The target was a DUF6869 domain-containing protein from Pseudomonadota, possibly a single domain of the full protein.

Target sequence: MKLEEFATEWVRAIEDLDQSTEVPWTESFLTDLWLKGKHEQLWEFIVYTSQLDLPENVAGYLAAGPLEDLLASAGPVFIERVELLAGSSPKFKSLLQGVWRNEIEEAVWLRMQAILASG

Its site was largely helical, with loops contributing as well. The design set against it was a 66-residue minibinder.

Starting sequence: SVKEEIRKYIESGKSSEKDVKELYKKLKSEVGEQGVIKAVMKVASEMGTNNAYRVNSKVEYSIILD

Here is the predicted structure of the unmutated complex.
């Protein structure tokens, strides 16, 4: 399945979450990527989806779910890319506001805070 | 109720993977996996806060691994 088609279905599933009777298959797929350490594929999904015109609740879910999970598990690997993308994309920078520290390493977290503090 | 318990948990600010896994195990023993799925997804949608989405995502993770 193409990334674009997957992201579209993921967005629809989150929009319809209150109607769900089972875990959406798109969530199962993302969870499997995360468990197998397929962090680059998770990053690609997050970046692509972050560029879509998302409802606020869906953008919040993207930040609090996949993005936060990726940074908690592999933050040092991605923090430079996060800095670069946030510097060129106000939409992506805004997305970072929805990420809580939780299990993110301190060095990564401080760099994220520096991004959000910059104008 | 299970939904009320989930809502209070989300409002408490606890949302780490470890904390949510403990919540899932407790709720599963009370209402079964399907009961947890329906309750958490509905609460997350009703609350619409980032922490509600965060908890729902980590509960889904716990369900898939179980």
């Amino acid at each position: 399945m193409k990334l674009e088609e997957f992201a579209t279905e993921w967005v629809r599933a989150i929009e319809d979450l209150d109607q769900s009777t089972e875990v959406p298959w798109t969530e199962s797929f993302l969870t499997d990527l995360w468990l197998k350490g397929k962090h680059e594929q998770l990053w690609e999904f997050i970046v692509y989806t972050s560029q879509l015109d998302l409802p606020e609740n869906v953008a919040g879910y993207l930040a609090a779910g996949p993005l936060e999970d990726l940074l908690a598990s592999a933050g040092p690997v991605f923090i430079e890319r996060v800095e670069l993308l946030a510097g060129s994309s106000p939409k992506f920078k805004s997305l970072l506001q929805g990420v809580w520290r939780n299990e993110i390493e301190e060095a990564v977290w401080l760099r994220m805070q520096a991004i959000l503090a910059s104008g | 109720s299970v939904k009320e318990e989930i809502r209070k948990y989300i409002e408490s600010g606890k949302s780490s993977e470890k904390d949510v896994k403990e919540l899932y195990k407790k709720l599963k023993s009370e209402v079964g996996e399907q009961g947890v799925i329906k309750a958490v997804m509905k609460v997350a949608s009703e609350m619409g806060t980032n922490n509600a989405y965060r908890v729902n995502s980590k509960v889904e993770y716990s369900i898939i691994l179980d």

The site took in the target's L17 to L35, including a loop from S20 to P24, helical residues between N57 and D69, and a stretch around W100. All structures and binding outcomes described here were computed, and none was measured. Each step was made on the running best, initially the starting design, for which no reliable bound arrangement was predicted.

Step 1, N51E/I64S, came out behind in the prediction. Both replacements lay in binder helix 4, one adding a negative charge and the other removing a hydrophobic side chain. Neither design could be placed confidently on the target, so contacts could not explain the result.

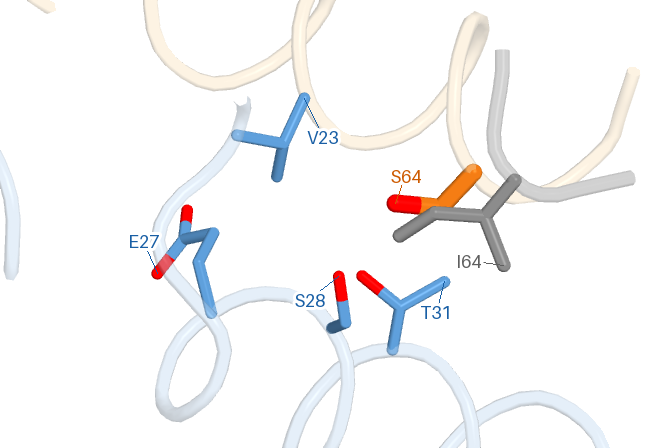
I64S beside target V23, E27, S28 and T31, with the old side chain gray, the new one orange and target residues blue. The close-ups each come from a single predicted structure, whose polar contacts are dashed; the text follows the consensus of the predictions, so the two can differ.

Step 2, M41R/Y53H, also lowered predicted affinity. It put a charge in helix 3 and a smaller, more polar ring in helix 4. The binder's placement stayed uncertain, leaving the cause open.

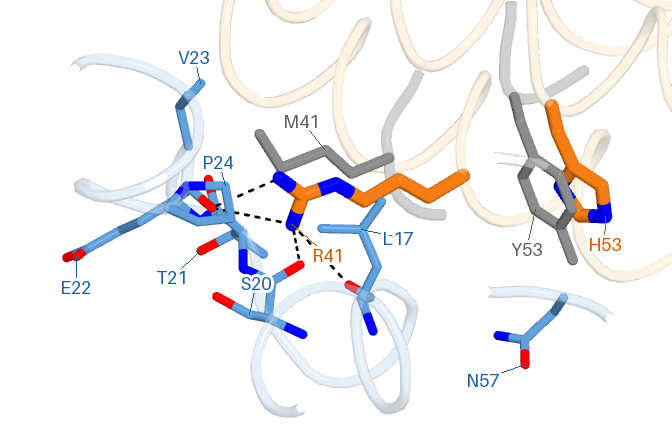
M41R/Y53H with target L17, S20 to P24, and N57.

With I37F/M41S in step 3, predicted affinity was far higher. The binder now took a defined position, with helix 3 laying F37 along the target loop from S20 to P24 and S41 against target L17. A broad ring beside a small neighbor may have let the helix settle onto the loop, though neither replacement was tested alone. Both were carried forward.

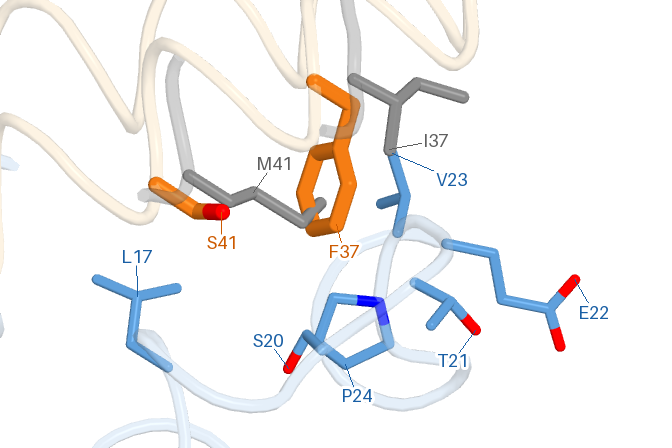
I37F/M41S with target L17 and S20 to P24.

Step 4, E60M, came out far ahead in the prediction and was kept. The old glutamate in helix 4 had touched target V23 and hydrogen-bonded to target Y61, but sat close to another negative charge, target E27. Methionine gave up that bond and rested against target L17, V23 and E27, while binder S45 gained a hydrogen bond to target D18. A flexible, nonpolar side chain probably relieved the repulsion and suited the two hydrophobic neighbors.

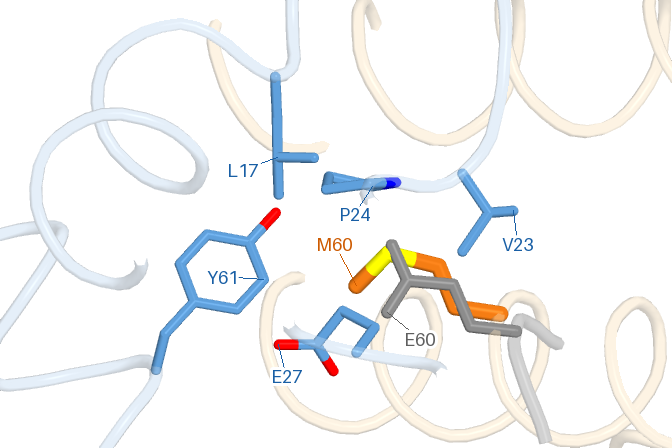
E60M with target L17, V23, E27 and Y61.

Step 5, Q34Y/S41H, was expected to give a much weaker binder. In helix 3, tyrosine still touched target T21 but lacked glutamine's hydrogen bond to its backbone. H41 bonded to the backbone of target L17, yet binder F37, K38 and K42 each lost an interaction, suggesting that the larger side chains disturbed the seating of the helix.

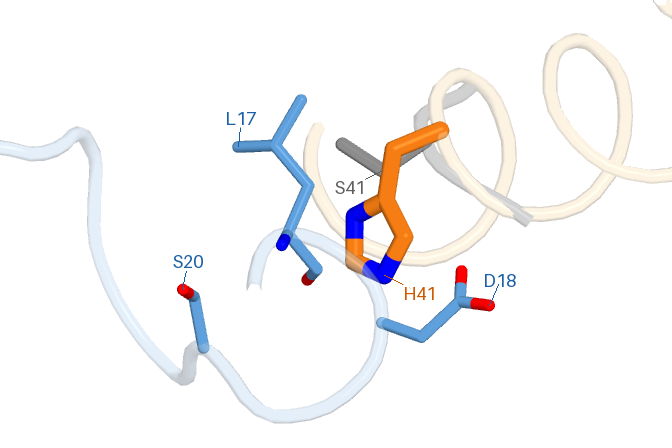
S41H with target L17, D18 and S20.

In step 6, I64E lowered predicted affinity. The isoleucine had lain against target V23, E27, S28 and T31, whereas glutamate reached only V23 and S28. A new hydrogen bond to S28 apparently did not repay the lost packing and the placement of an acid near target E27.

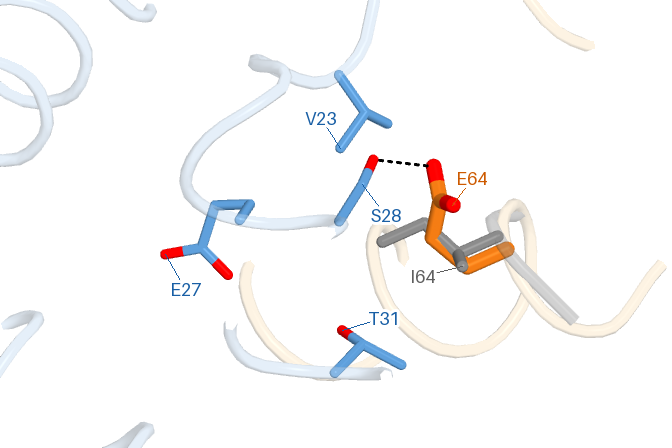
I64E with target V23, E27, S28 and T31.

R54P/N56Y, step 7, fell far behind in the prediction. In helix 4, R54 had leaned on target A64 and W100, formed a salt bridge with E68 and hydrogen-bonded to the backbone of G98. Binder N56 had bonded to target Y61. The variant could no longer be positioned reliably. Proline may have distorted the helix as well as removing arginine's contacts, but its effect could not be separated from tyrosine's.

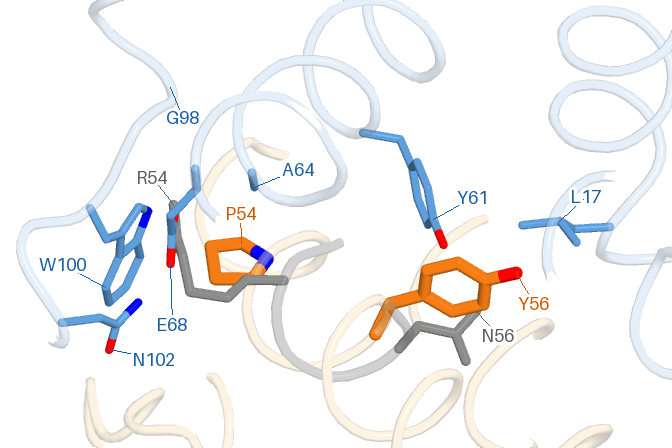
R54P/N56Y with target Y61, A64, E68, G98 and W100.

Step 8, Q34E/S41T, left predicted affinity about level and was not kept. E34 touched target T21 without the backbone hydrogen bond, and T41 reached target D18 as well as L17. The bond from binder position 34 thus seemed dispensable, and position 41 seemed to have room for an extra methyl group.

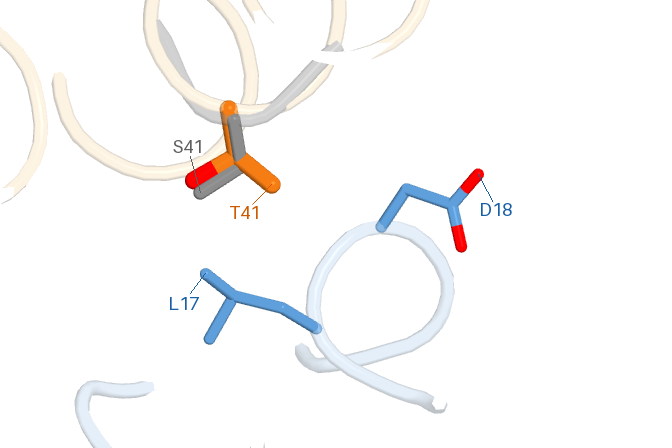
S41T with target L17 and D18.

Predicted affinity was lower after step 9, G13L/S57T. The binder's loop glycine had only grazed target W100, and leucine found no lasting partner. Position 57 in helix 4 brushed target Y61 and G65 with either side chain. Contacts elsewhere shifted both ways, including loss of the bond from binder S15 to target N102, and offered no clear explanation.

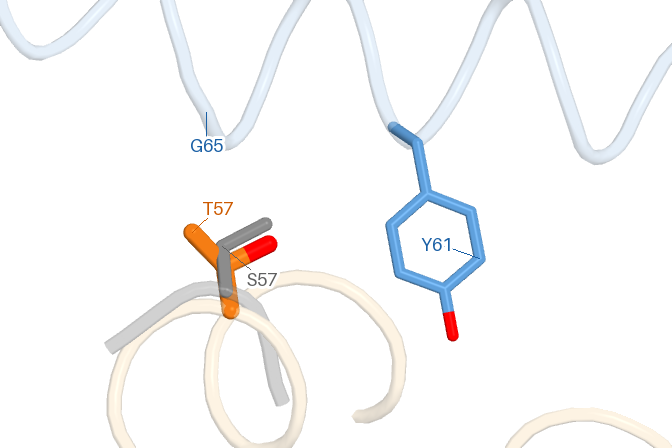
S57T with target Y61 and G65.

Step 10, S16T, made little difference to the prediction, and the running best stood. Both small hydroxyl side chains only skimmed target N102 from a binder loop, as befitted a position at the edge of the interface.

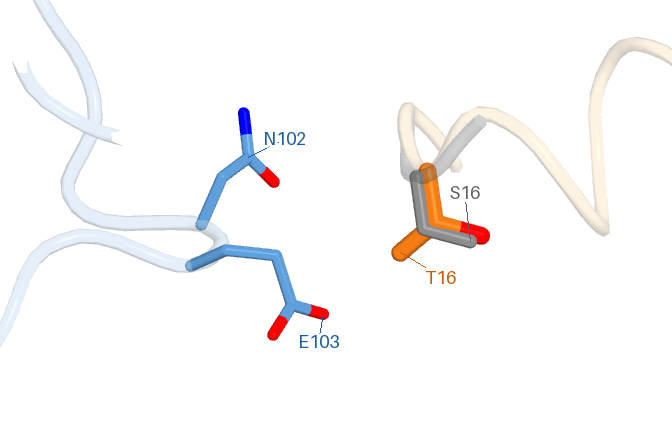
S16T with target N102 and E103.

Step 11, F37H/R54V, gave much lower predicted affinity. H37 stayed on the target loop and added hydrogen bonds to S20 and the backbone of E22. V54 still touched target A64 and W100, but had no means of bonding to E68 or G98. Although binder K58 took up a salt bridge with target E68, losing the arginine looked the likelier cause.

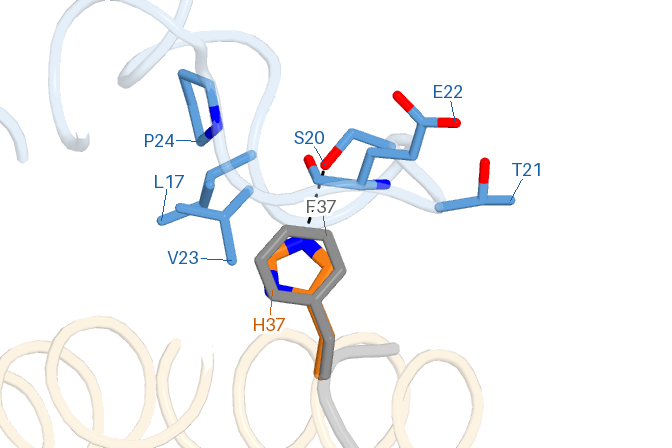
F37H with target L17 and S20 to P24.

S16H/R54Y, in step 12, was expected to make a weaker binder. H16 remained peripheral. Y54 lay against target E68 and W100 and hydrogen-bonded to N102, but lacked arginine's salt bridge and backbone bond. Binder K58 again paired with target E68, apparently without making up the difference.

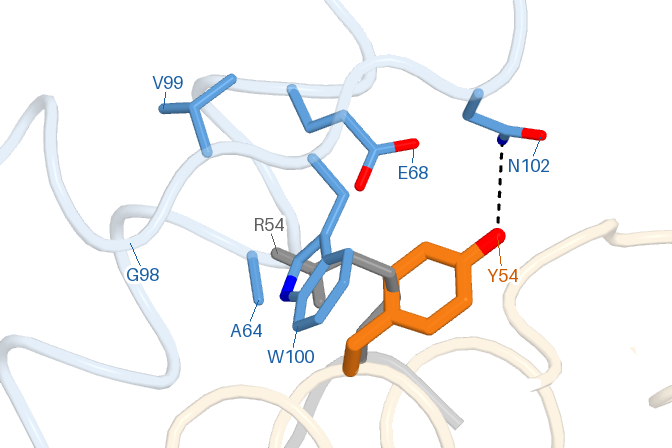
R54Y with target E68, G98, W100 and N102.

Step 13, K38L/K42R, came out about even in the prediction and was set aside. Leucine met target T21 as lysine had, suggesting that this contact needed no charge. R42 kept the bond to the backbone of target D18 and also reached Q19 and S20, but these additions from helix 3 brought no evident net benefit.

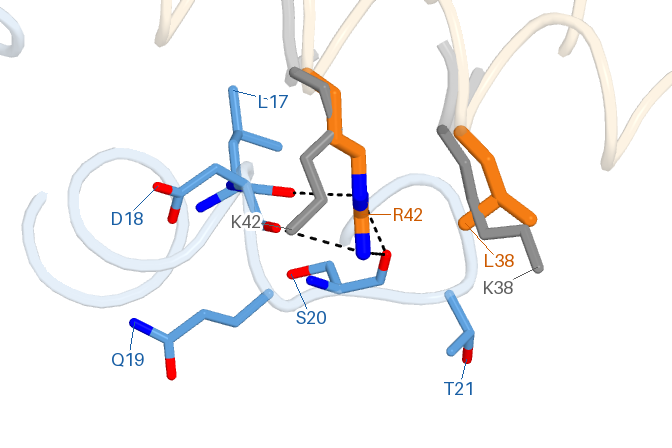
K38L/K42R with target L17 to T21.

In step 14, R54K lowered predicted affinity. Lysine preserved the salt bridge with target E68 and the contact with W100, but lost A64 and the bond to the G98 backbone. This single replacement suggested that positive charge was not enough. Arginine's flat guanidinium group can donate hydrogen bonds in several directions while also packing against its neighbors.

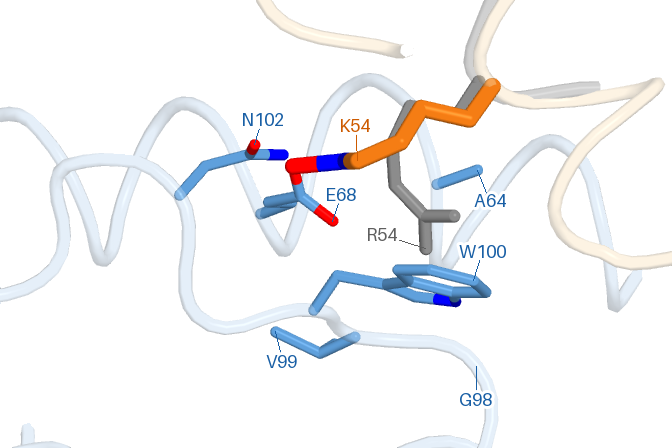
R54K with target A64, E68, G98 and W100.

Step 15, Q34L/N56Y, finished far behind in the prediction. L34 scarcely reached target T21, and Y56 touched target L17 and Y61 without asparagine's hydrogen bond. Binder F37, K38 and S45 each lost an interaction, so the large ring may have crowded helix 3 away from its place near target L17.

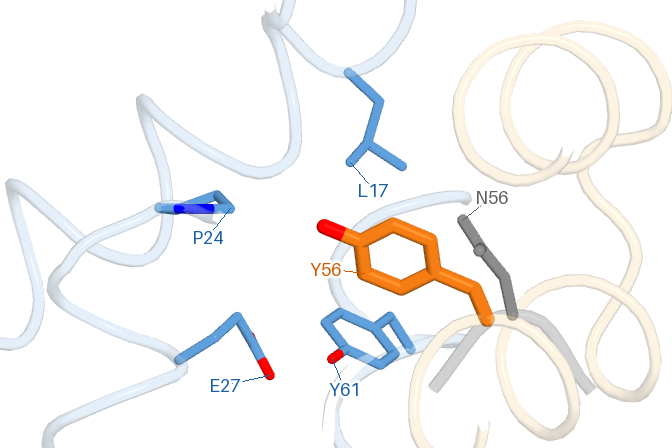
N56Y with target L17, P24, E27 and Y61.

A much weaker binder was also expected from step 16, N56L/M60Y. Leucine could not hydrogen-bond to target Y61, while Y60 spread beyond methionine's footprint onto target P24 and Y61. The same helix 3 interactions disappeared as in step 15. Added bulk near target L17 and the missing bond were both plausible causes.

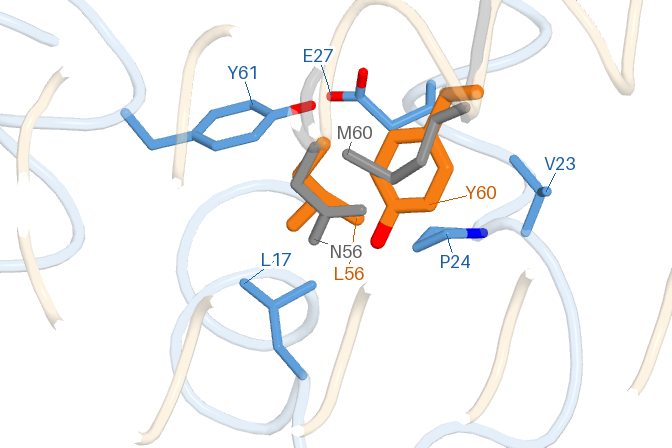
N56L/M60Y with target L17, V23, P24, E27 and Y61.

Step 17, F37H/Y61R, raised predicted affinity and became the running best. H37 let go of target L17 but stayed against T21, E22 and V23, hydrogen-bonding to S20 and the E22 backbone. In helix 4, R61 kept tyrosine's contacts with target T31 and W34 and formed a salt bridge with target D69, which binder K58 relinquished. Each replacement added polar pairing while retaining packing, so either or both could have helped. The result also pointed toward R54V as the trouble in step 11.

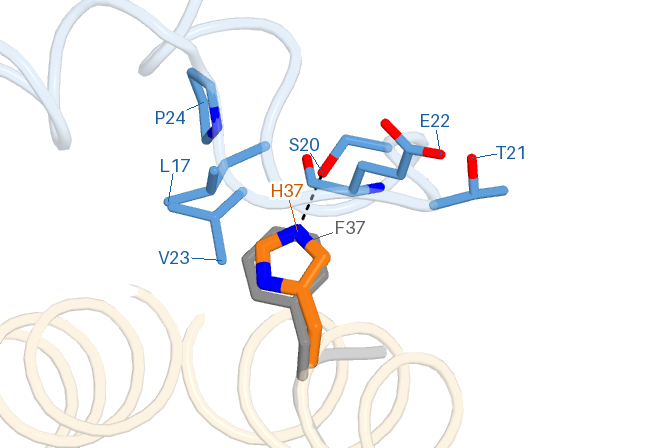
F37H with target S20, T21, E22 and V23.

Predicted affinity was essentially unchanged by step 18, S41A/S57R, which was not carried forward. A41 made only glancing contact with target L17 and D18, whereas R57 formed salt bridges with target E27 and D69. Binder N56 lost its packing against target Y61. Gains and losses may have cancelled, or the new bridges may have barely repaid the cost of taking charges out of water.

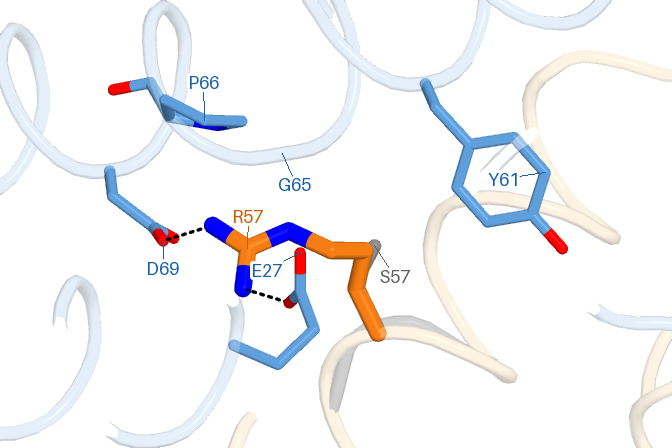
S57R with target E27, Y61, G65, P66 and D69.

Step 19, S16N/N51H, roughly tied with the running best in the prediction and was not kept. Binder position 16 had no persistent partner before or after. H51 rested on target W100 as asparagine had, so the ring seemed to add little.

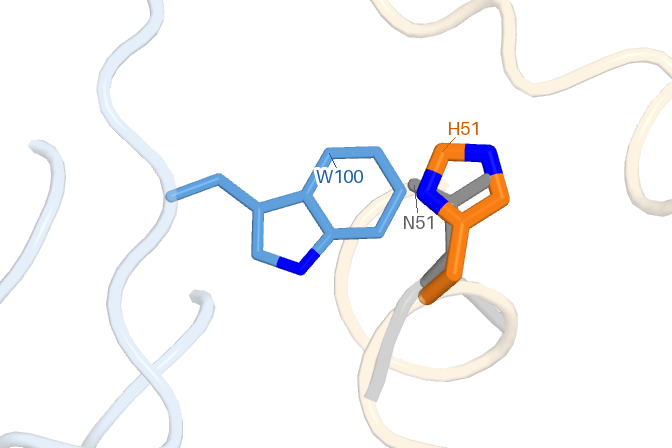
N51H with target W100.

The best design overall was that of step 17, which differed from the start by I37H/M41S/E60M/Y61R. It was expected to be a far stronger binder than the starting design, and its interface was predicted with confidence.

Final sequence: SVKEEIRKYIESGKSSEKDVKELYKKLKSEVGEQGVHKAVSKVASEMGTNNAYRVNSKVMRSIILD

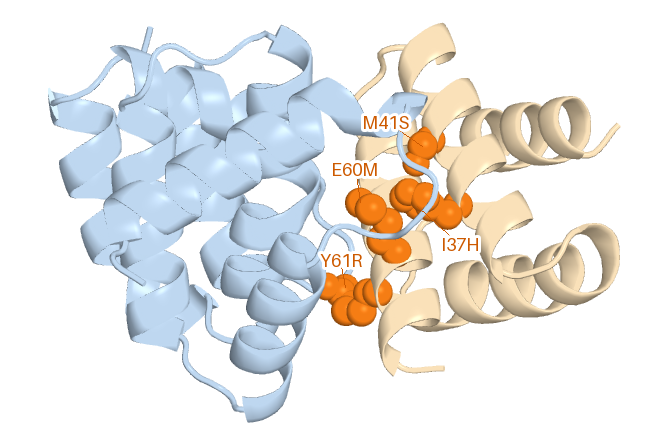
The final complex, with the target pale blue, the binder pale orange and the side chains of I37H/M41S/E60M/Y61R as orange spheres.

Taken together, the predictions favored a binder that held this target mainly through two helices. On helix 3, they favored a ring at position 37 against the target's S20 to V23, either phenylalanine or, alongside binder R61, histidine. Position 41, facing target L17, did best when small, with serine, threonine and alanine all appearing in designs that held their ground.

On helix 4, the predictions favored arginine at 54 to engage target E68, G98 and W100 together, and asparagine at 56 to bond with target Y61. They preferred nonpolar side chains near target V23 and E27, namely methionine at 60 and isoleucine at 64, and the best design had arginine at 61 reaching target D69. Binder positions 16, 38 and 42 appeared more tolerant. The predictions argued against acids at 60 or 64, against giving up R54, and, on the evidence of paired replacements, against bulky side chains at 41, 56 or 60, even where these made new contacts.